The target is the bacterial small ribosomal subunit protein uS17.

Target sequence: MERGQRKVRIGTVVSNKMQKTIVVAVEDKFRHPLYGKIVKRTKKYKVHDENNICNVGDVVKIMETRPLSKEKRWRLVEVIKKAE

Starting nanobody, numbered sequentially along its chain: QVQLVETGGGLVQAGGSLRLSCAASGNIDSFYLLGWFRQAPGKQRELVAAIINGVFIHYADSVKGRFTISRDNTKGSVYLQMNSLKPEDTAVYYCAALEVNENGDARYYWGRGTQVTVSS

In silico complex, binder last:
């Protein structure tokens, strides 16, 4: 039984060297549980790009998906801004 | 909003070096990308080197090992040290900054460009 809603993130493409796969840097913000301050953390995600349309520097929207491989659990939704 | 001013271009012999500078208005630590693109005549603009999300450094394969990107947060500047220059590096070099707001709206800002010409 599939549960919940798929997570969506916005990030910047940092690699497109693999076929149908980009690496996207996403800045996460969360409230520090002890101090209450907003803390920033950047993570990299392997993201499926079926048509190889993304270039490094593009801003993209990505969505959580069922695992396509051990490390690839995200899919490209759209390119928000091309680096051009 | 964001202003970018490039300096340091010019004419240099193959094998030589140049250092490009870009003065950026605002807090350069906040940009999702800060770096350098170039465009040769008749070609598409291409990414040369960038600092992405303040932490990831990217170089185009054609410049790896020869070019080094750096920044000075105190001066609000980003630099491109270009060594072992080749005629193929001849292009207009543009400083670029990517701003992404809280709503996910993204905007690239571009400098006017500085010409780099490498003679053989």
């Amino acid at each position: 039984m599939e549960r919940g809603q798929r997570k969506v993130r916005i990030g910047t493409v940092v690699s497109n060297k693999m076929q149908k796969t980009i690496v996207v840097a996403v800045e996460d913000k969360f409230r520090h549980p002890l101090y209450g301050k907003i803390v920033k953390r950047t993570k990299k995600y392997k993201v499926h790009d079926e048509n190889n349309i993304c270039n490094v520097g593009d801003v993209v929207k990505i969505m959580e998906t069922r695992p396509l491989s051990k490390e690839k659990r995200w899919r490209l939704v759209e390119v928000i801004k091309k680096a051009e | 909003q964001v202003q970018l001013v490039e300096t340091g271009g010019g004419l240099v012999q193959a094998g030589g070096s140049l250092r490009l500078s870009c003065a950026a208005s605002g807090n350069i630590d906040s940009f999702y990308l800060l770096g350098w693109f170039r465009q040769a005549p008749g070609k598409q603009r291409e990414l040369v080197a960038a600092i992405i999300n303040g932490v990831f450094i990217h170089y185009a394969d054609s410049v790896k090992g020869r070019f080094t990107i750096s920044r000075d947060n105190t001066k609000g500047s980003v630099y491109l040290q270009m060594n072992s220059l080749k005629p193929e590096d001849t292009a207009v070099y543009y400083c670029a900054a990517l701003e992404v707001n809280e709503n996910g709206d993204a905007r690239y800002y571009w400098g006017r460009g500085t010409q780099v010409t490498v003679s053989s």

All structures and binding outcomes here are computed predictions, not laboratory measurements.

## Mutant 1: CDR1 and CDR2

The nanobody takes three changes: leucine 33 to isoleucine in its CDR1 loop, and asparagine 53 to threonine and phenylalanine 56 to histidine in CDR2. Leu33 grazes the target's Gly57, Asn53 rests on its Thr42, and Phe56 covers its Val14, Ala25, Thr42 and Lys44.

This mutant is expected to be a far weaker binder than the starting design, and has no reliable docked position. Polar histidine may suit that partly greasy patch poorly, though any of the changes could be responsible.

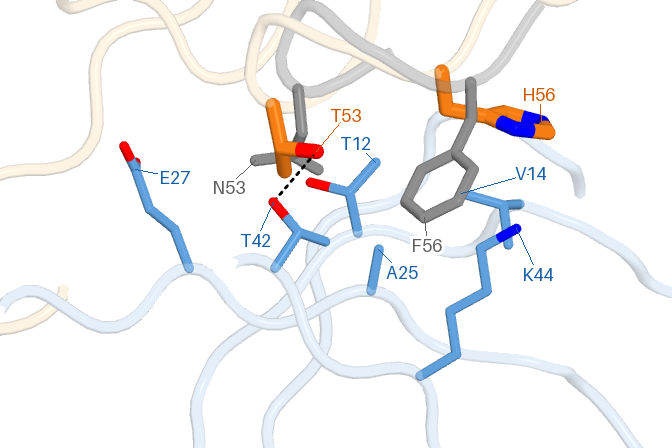
Phenylalanine 56 to histidine and asparagine 53 to threonine near target Val14, Ala25 and Thr42, with old side chains gray, new ones orange and target residues blue. Dashes in these pictures mark polar contacts in a single prediction; a bond that most other predictions lack is treated as absent in the text.

## Mutant 2: position 52

Changing isoleucine 52 to glycine removes a CDR2 side chain that lies against the target's Thr12 and Val14. The change is predicted to destabilize the complex severely, leaving no clear binding mode. Glycine probably leaves a hydrophobic gap and loosens the loop.

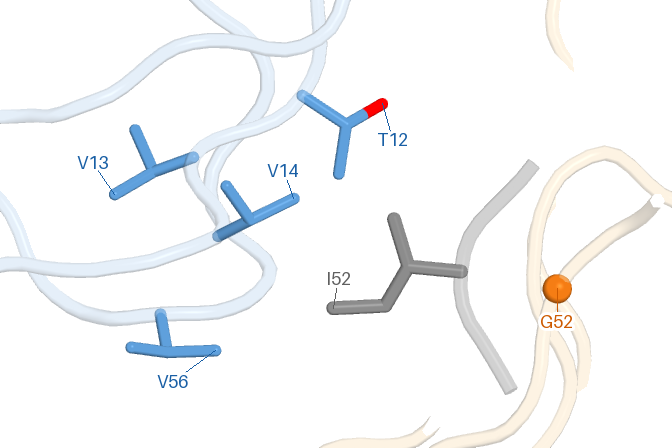
Isoleucine 52 to glycine, beside target Thr12 and Val14.

## Mutant 3: positions 53, 98 and 104

Asparagine 53 to methionine joins two CDR3 changes, leucine 98 to tyrosine and glycine 104 to alanine. Asn53 contacts target Thr42, Leu98 sits on target Val59, and Gly104 brushes target Ile10 and Ile80.

A much weaker binder is expected, and its placement is uncertain. Tyrosine might crowd Val59, but its effect is not isolated.

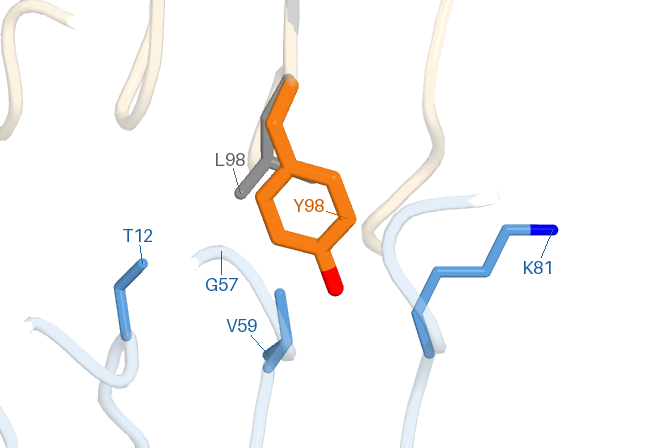
Leucine 98 to tyrosine, near target Gly57 and Val59.

## Mutant 4: position 32

In CDR1, tyrosine 32 to leucine replaces a residue that hydrogen bonds to the target's Glu27. Predicted stability is about the same, so the starting design stays. Leucine only skims target Thr12 and Glu27, suggesting that the hydrogen bond contributes little.

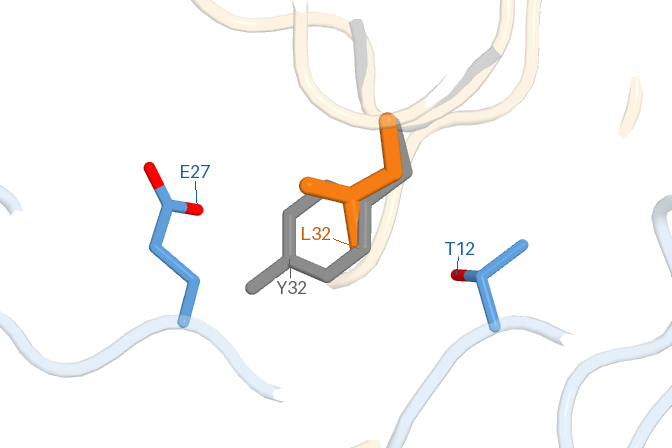
Tyrosine 32 to leucine, with target Thr12 and Glu27.

## Mutant 5: position 108

Next comes tyrosine 108 to methionine in CDR3. The tyrosine hydrogen bonds to the backbone of target Gly57 and leans on target Ala83.

This single change is predicted to destabilize the complex greatly, and no dependable docking emerges. Flexible methionine has neither a ring nor a hydroxyl, so it probably cannot anchor the loop as tyrosine does.

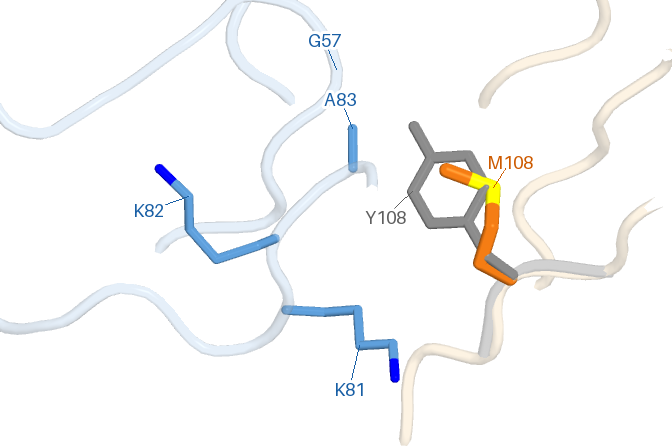
Tyrosine 108 to methionine, near target Gly57 and Ala83.

## Mutant 6: positions 33, 98 and 108

This mutant combines leucine 33 to phenylalanine, leucine 98 to lysine and tyrosine 108 to glutamine. Leu33 lightly touches target Gly57, Leu98 meets target Val59, and Tyr108 engages target Gly57 and Ala83.

It is expected to be a far weaker binder, with no trustworthy contacts to inspect. A charge beside greasy Val59 and the missing tyrosine are both plausible causes.

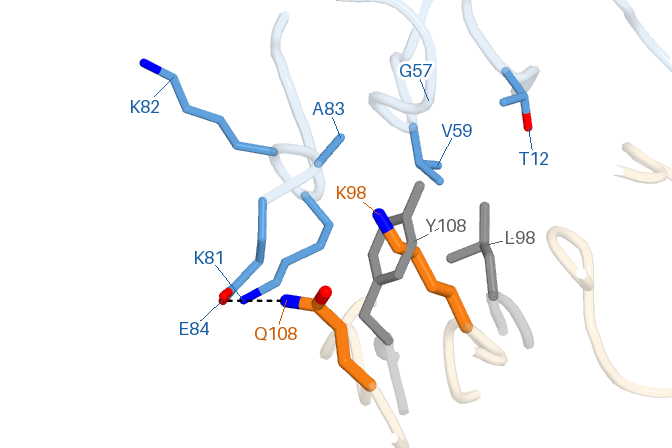
Tyrosine 108 to glutamine and leucine 98 to lysine, near target Gly57, Val59 and Ala83.

## Mutant 7: position 53

Asparagine 53 to valine swaps a polar neighbor of target Thr42 for a hydrophobic one. Expected binding is essentially unchanged, and the change is not kept. Valine reaches target Ala25 as well as Thr42, and the nanobody's Tyr32 gains a hydrogen bond to the backbone of target Glu27. Extra contacts evidently need not add stability.

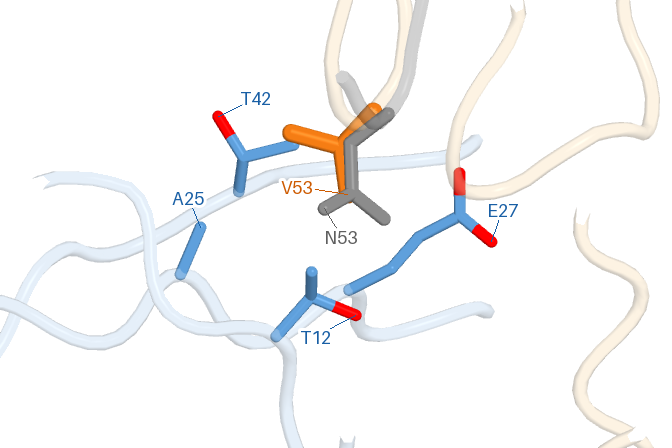
Asparagine 53 to valine, beside target Ala25 and Thr42.

## Mutant 8: positions 54, 56 and 106

The changes are glycine 54 to arginine and phenylalanine 56 to tyrosine in CDR2, plus alanine 106 to proline in CDR3. Gly54 has no lasting contact, Phe56 covers the patch around target Val14, and Ala106 touches target Val59 and Lys81.

Together they are predicted to stabilize the complex, making this the best design so far. Arg54 forms a salt bridge with target Glu27, despite also approaching the target's positive Lys40. Tyr56 keeps the old ring's contacts, while Pro106 adds target Ile80 and may stiffen its loop. The gain could come from charge pairing, packing or both.

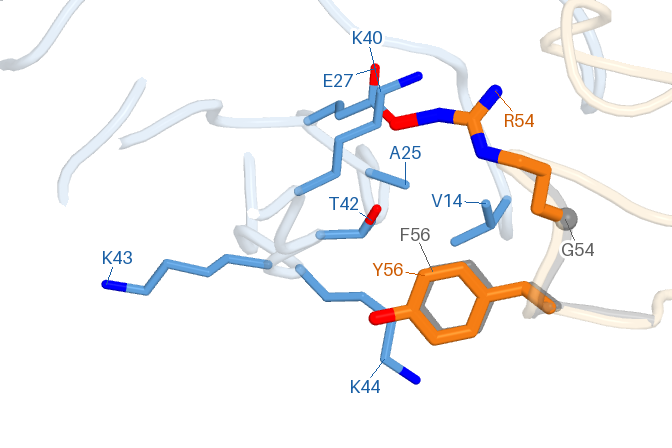
Phenylalanine 56 to tyrosine and glycine 54 to arginine, with target Val14, Glu27, Lys40 and Thr42.

## Mutant 9: positions 52, 98 and 108

On that new background come isoleucine 52 to leucine, leucine 98 to proline and tyrosine 108 to serine. Ile52 contacts the target's Thr12 and Val14, Leu98 its Val59, and Tyr108 its Gly57, Lys82 and Ala83.

The prediction is a heavily destabilized complex with no settled arrangement. Several packing sites change together, though losing Tyr108 may be enough, judging by mutant 5.

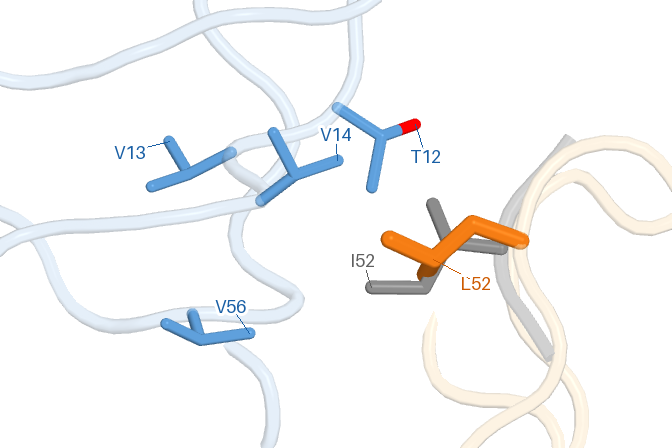
Isoleucine 52 to leucine, next to target Thr12 and Val14.

## Mutant 10: positions 54 and 98

Arginine 54 to glycine reverts the partner of target Glu27, while leucine 98 to proline alters a contact with target Val59. The pair is expected to make a far weaker binder than the best design so far, and it cannot be placed reliably. Since the starting design docks with Gly54, suspicion falls on proline, which can distort the backbone.

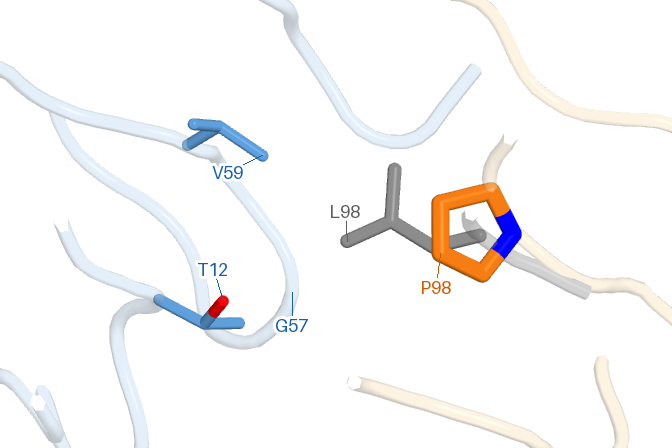
Leucine 98 to proline, near target Val59.

## Mutant 11: positions 53 and 108

Here asparagine 53 to isoleucine accompanies tyrosine 108 to aspartate. Asn53 lies on target Thr42, and Tyr108 bonds to target Gly57 while resting against target Lys82 and Ala83.

These changes are predicted to destabilize the complex sharply, leaving its geometry unresolved. Position 53 tolerated the similar valine, so trading a large ring for a short, charged aspartate is the likelier cause.

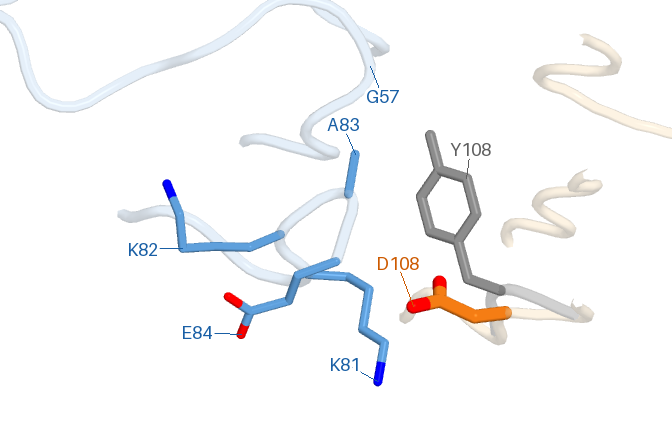
Tyrosine 108 to aspartate, with target Gly57, Lys82 and Ala83.

## Mutant 12: position 100

Valine 100 to isoleucine enlarges a CDR3 residue that has no consistent contact with the target. The mutant is expected to be a stronger binder and becomes the best design so far. Ile100 reaches target Val59, joining the nanobody's Leu98 and Pro106. One added carbon apparently helps fill out this hydrophobic cluster.

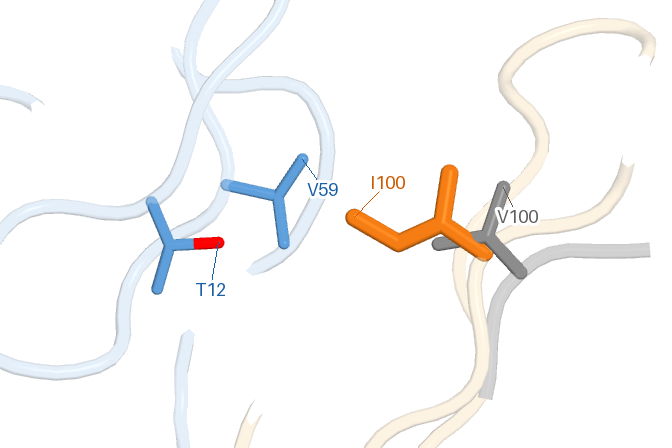
Valine 100 to isoleucine, near target Thr12 and Val59.

## Mutant 13: positions 32 and 58

Two side chains shrink: tyrosine 32 to serine in CDR1 and histidine 58 to alanine in CDR2. Tyr32 lies against target Glu27 and hydrogen bonds to it, while His58 rests on target Val56.

The pair is predicted to stabilize the complex, and both changes carry forward. Ser32 only grazes target Thr12, and Ala58 skims target Val14 and Val56. The nanobody's Asn53 gains a hydrogen bond to target Thr42 but loses contact with target Ala25. Smaller residues may let CDR2 settle differently, although the contacts do not clearly explain the gain.

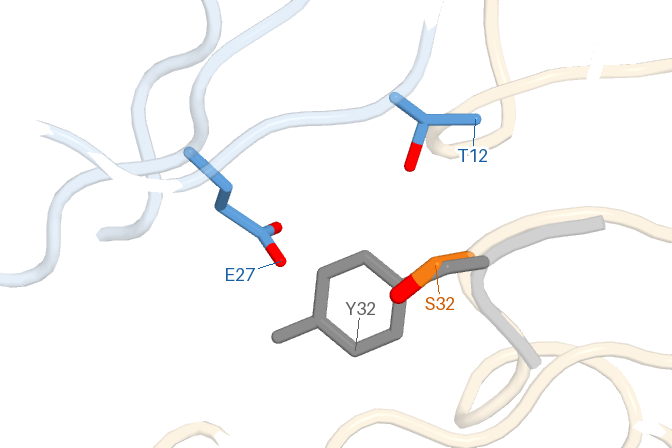
Tyrosine 32 to serine, with target Thr12 and Glu27.

## Mutant 14: positions 56, 98 and 108

This mutant carries tyrosine 56 to aspartate, leucine 98 to isoleucine and tyrosine 108 to leucine. Tyr56 covers the target's Val14 patch and now also hydrogen bonds to the backbone of target Thr42. Leu98 touches target Val59, and Tyr108 holds target Gly57 and Ala83.

A far weaker binder is expected, with no convincing fit. Removing both aromatic rings probably costs too much packing, along with their hydrogen bonds.

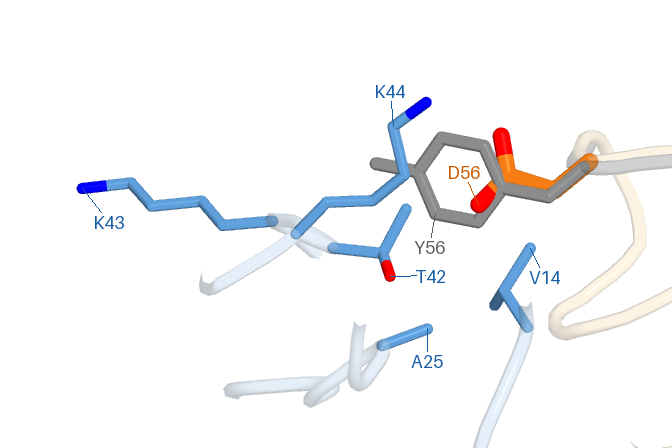
Tyrosine 56 to aspartate, near target Val14, Ala25, Thr42 and Lys44.

## Mutant 15: positions 33, 56 and 108

The changes are leucine 33 to phenylalanine, tyrosine 56 to phenylalanine and tyrosine 108 to histidine. Leu33 brushes target Thr12 and Gly57, while the tyrosines bond to the target backbone at Thr42 and Gly57, respectively.

The combination is predicted to destabilize the complex greatly, and its docking is uncertain. Earlier designs accommodate Phe56, which points toward His108 or the added bulk at position 33.

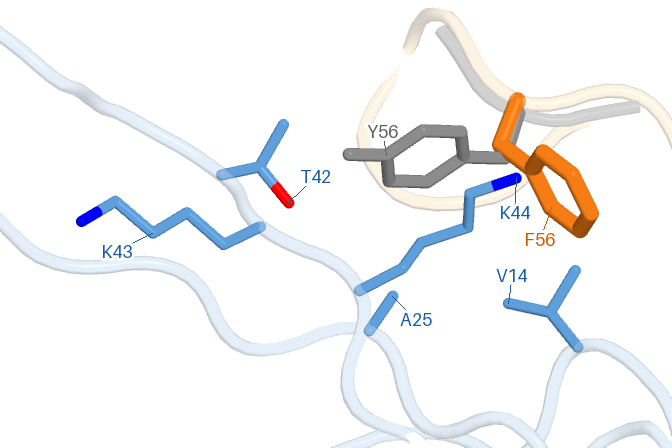
Tyrosine 56 to phenylalanine, beside target Val14 and Thr42.

## Mutant 16: positions 56 and 108

Tyrosine 56 to isoleucine is paired with tyrosine 108 to phenylalanine. The old rings lie on the target's Val14 patch and Ala83, respectively, and each tyrosine bonds to the target backbone.

This mutant is expected to be a weaker binder and is not kept. It still docks, but both hydrogen bonds disappear. Ile56 retains only target Val14 and Lys44, while Phe108 contacts target Lys81 and Ala83. Keeping a six-membered ring at 108 may explain why the loss is milder than with other replacements there.

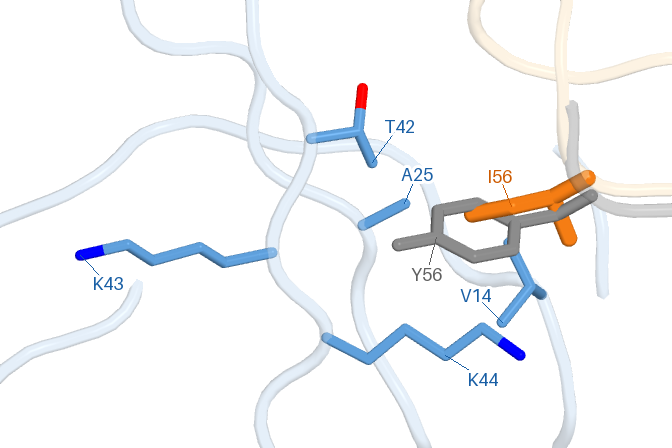
Tyrosine 56 to isoleucine, with target Val14, Ala25, Thr42 and Lys44.

## What this target wants

The best design overall is mutant 13, expected to be a far stronger binder than the start, with a confidently predicted interface. It carries tyrosine 32 to serine, glycine 54 to arginine, phenylalanine 56 to tyrosine, histidine 58 to alanine, valine 100 to isoleucine and alanine 106 to proline.

Final sequence: QVQLVETGGGLVQAGGSLRLSCAASGNIDSFSLLGWFRQAPGKQRELVAAIINRVYIAYADSVKGRFTISRDNTKGSVYLQMNSLKPEDTAVYYCAALEINENGDPRYYWGRGTQVTVSS

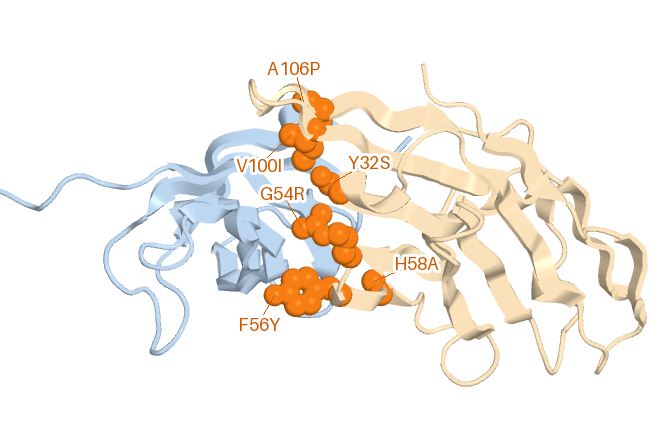
The final complex, with the target pale blue, the nanobody pale orange and side chains that differ from the start as orange spheres.

The predictions favor hydrophobic cover over two patches on the target's strands, each with a tyrosine nearby that bonds to the target backbone. In CDR2, Ile52 and Tyr56 cover the area around target Val14, and Arg54 supplies a positive partner for target Glu27. In CDR3, Leu98, Ile100 and Pro106 gather around target Val59, while Tyr108 spans target Gly57 and Ala83. Single changes support Ile52, Ile100 and Tyr108, whereas the evidence for the others comes from combinations.

The nanobody's framework adds contacts that no mutant tests: Phe37 and Trp110 on target Ala83, Leu47 on target Val56, and a salt bridge from Asp61 to target Lys17.

Nanobody positions 32 and 58 accept small residues together, and position 53 tolerates asparagine or valine. The predictions argue against stripping the side chain from position 52 or replacing Tyr108 and, less directly, against giving up the six-membered ring at 56 or the leucine at 98.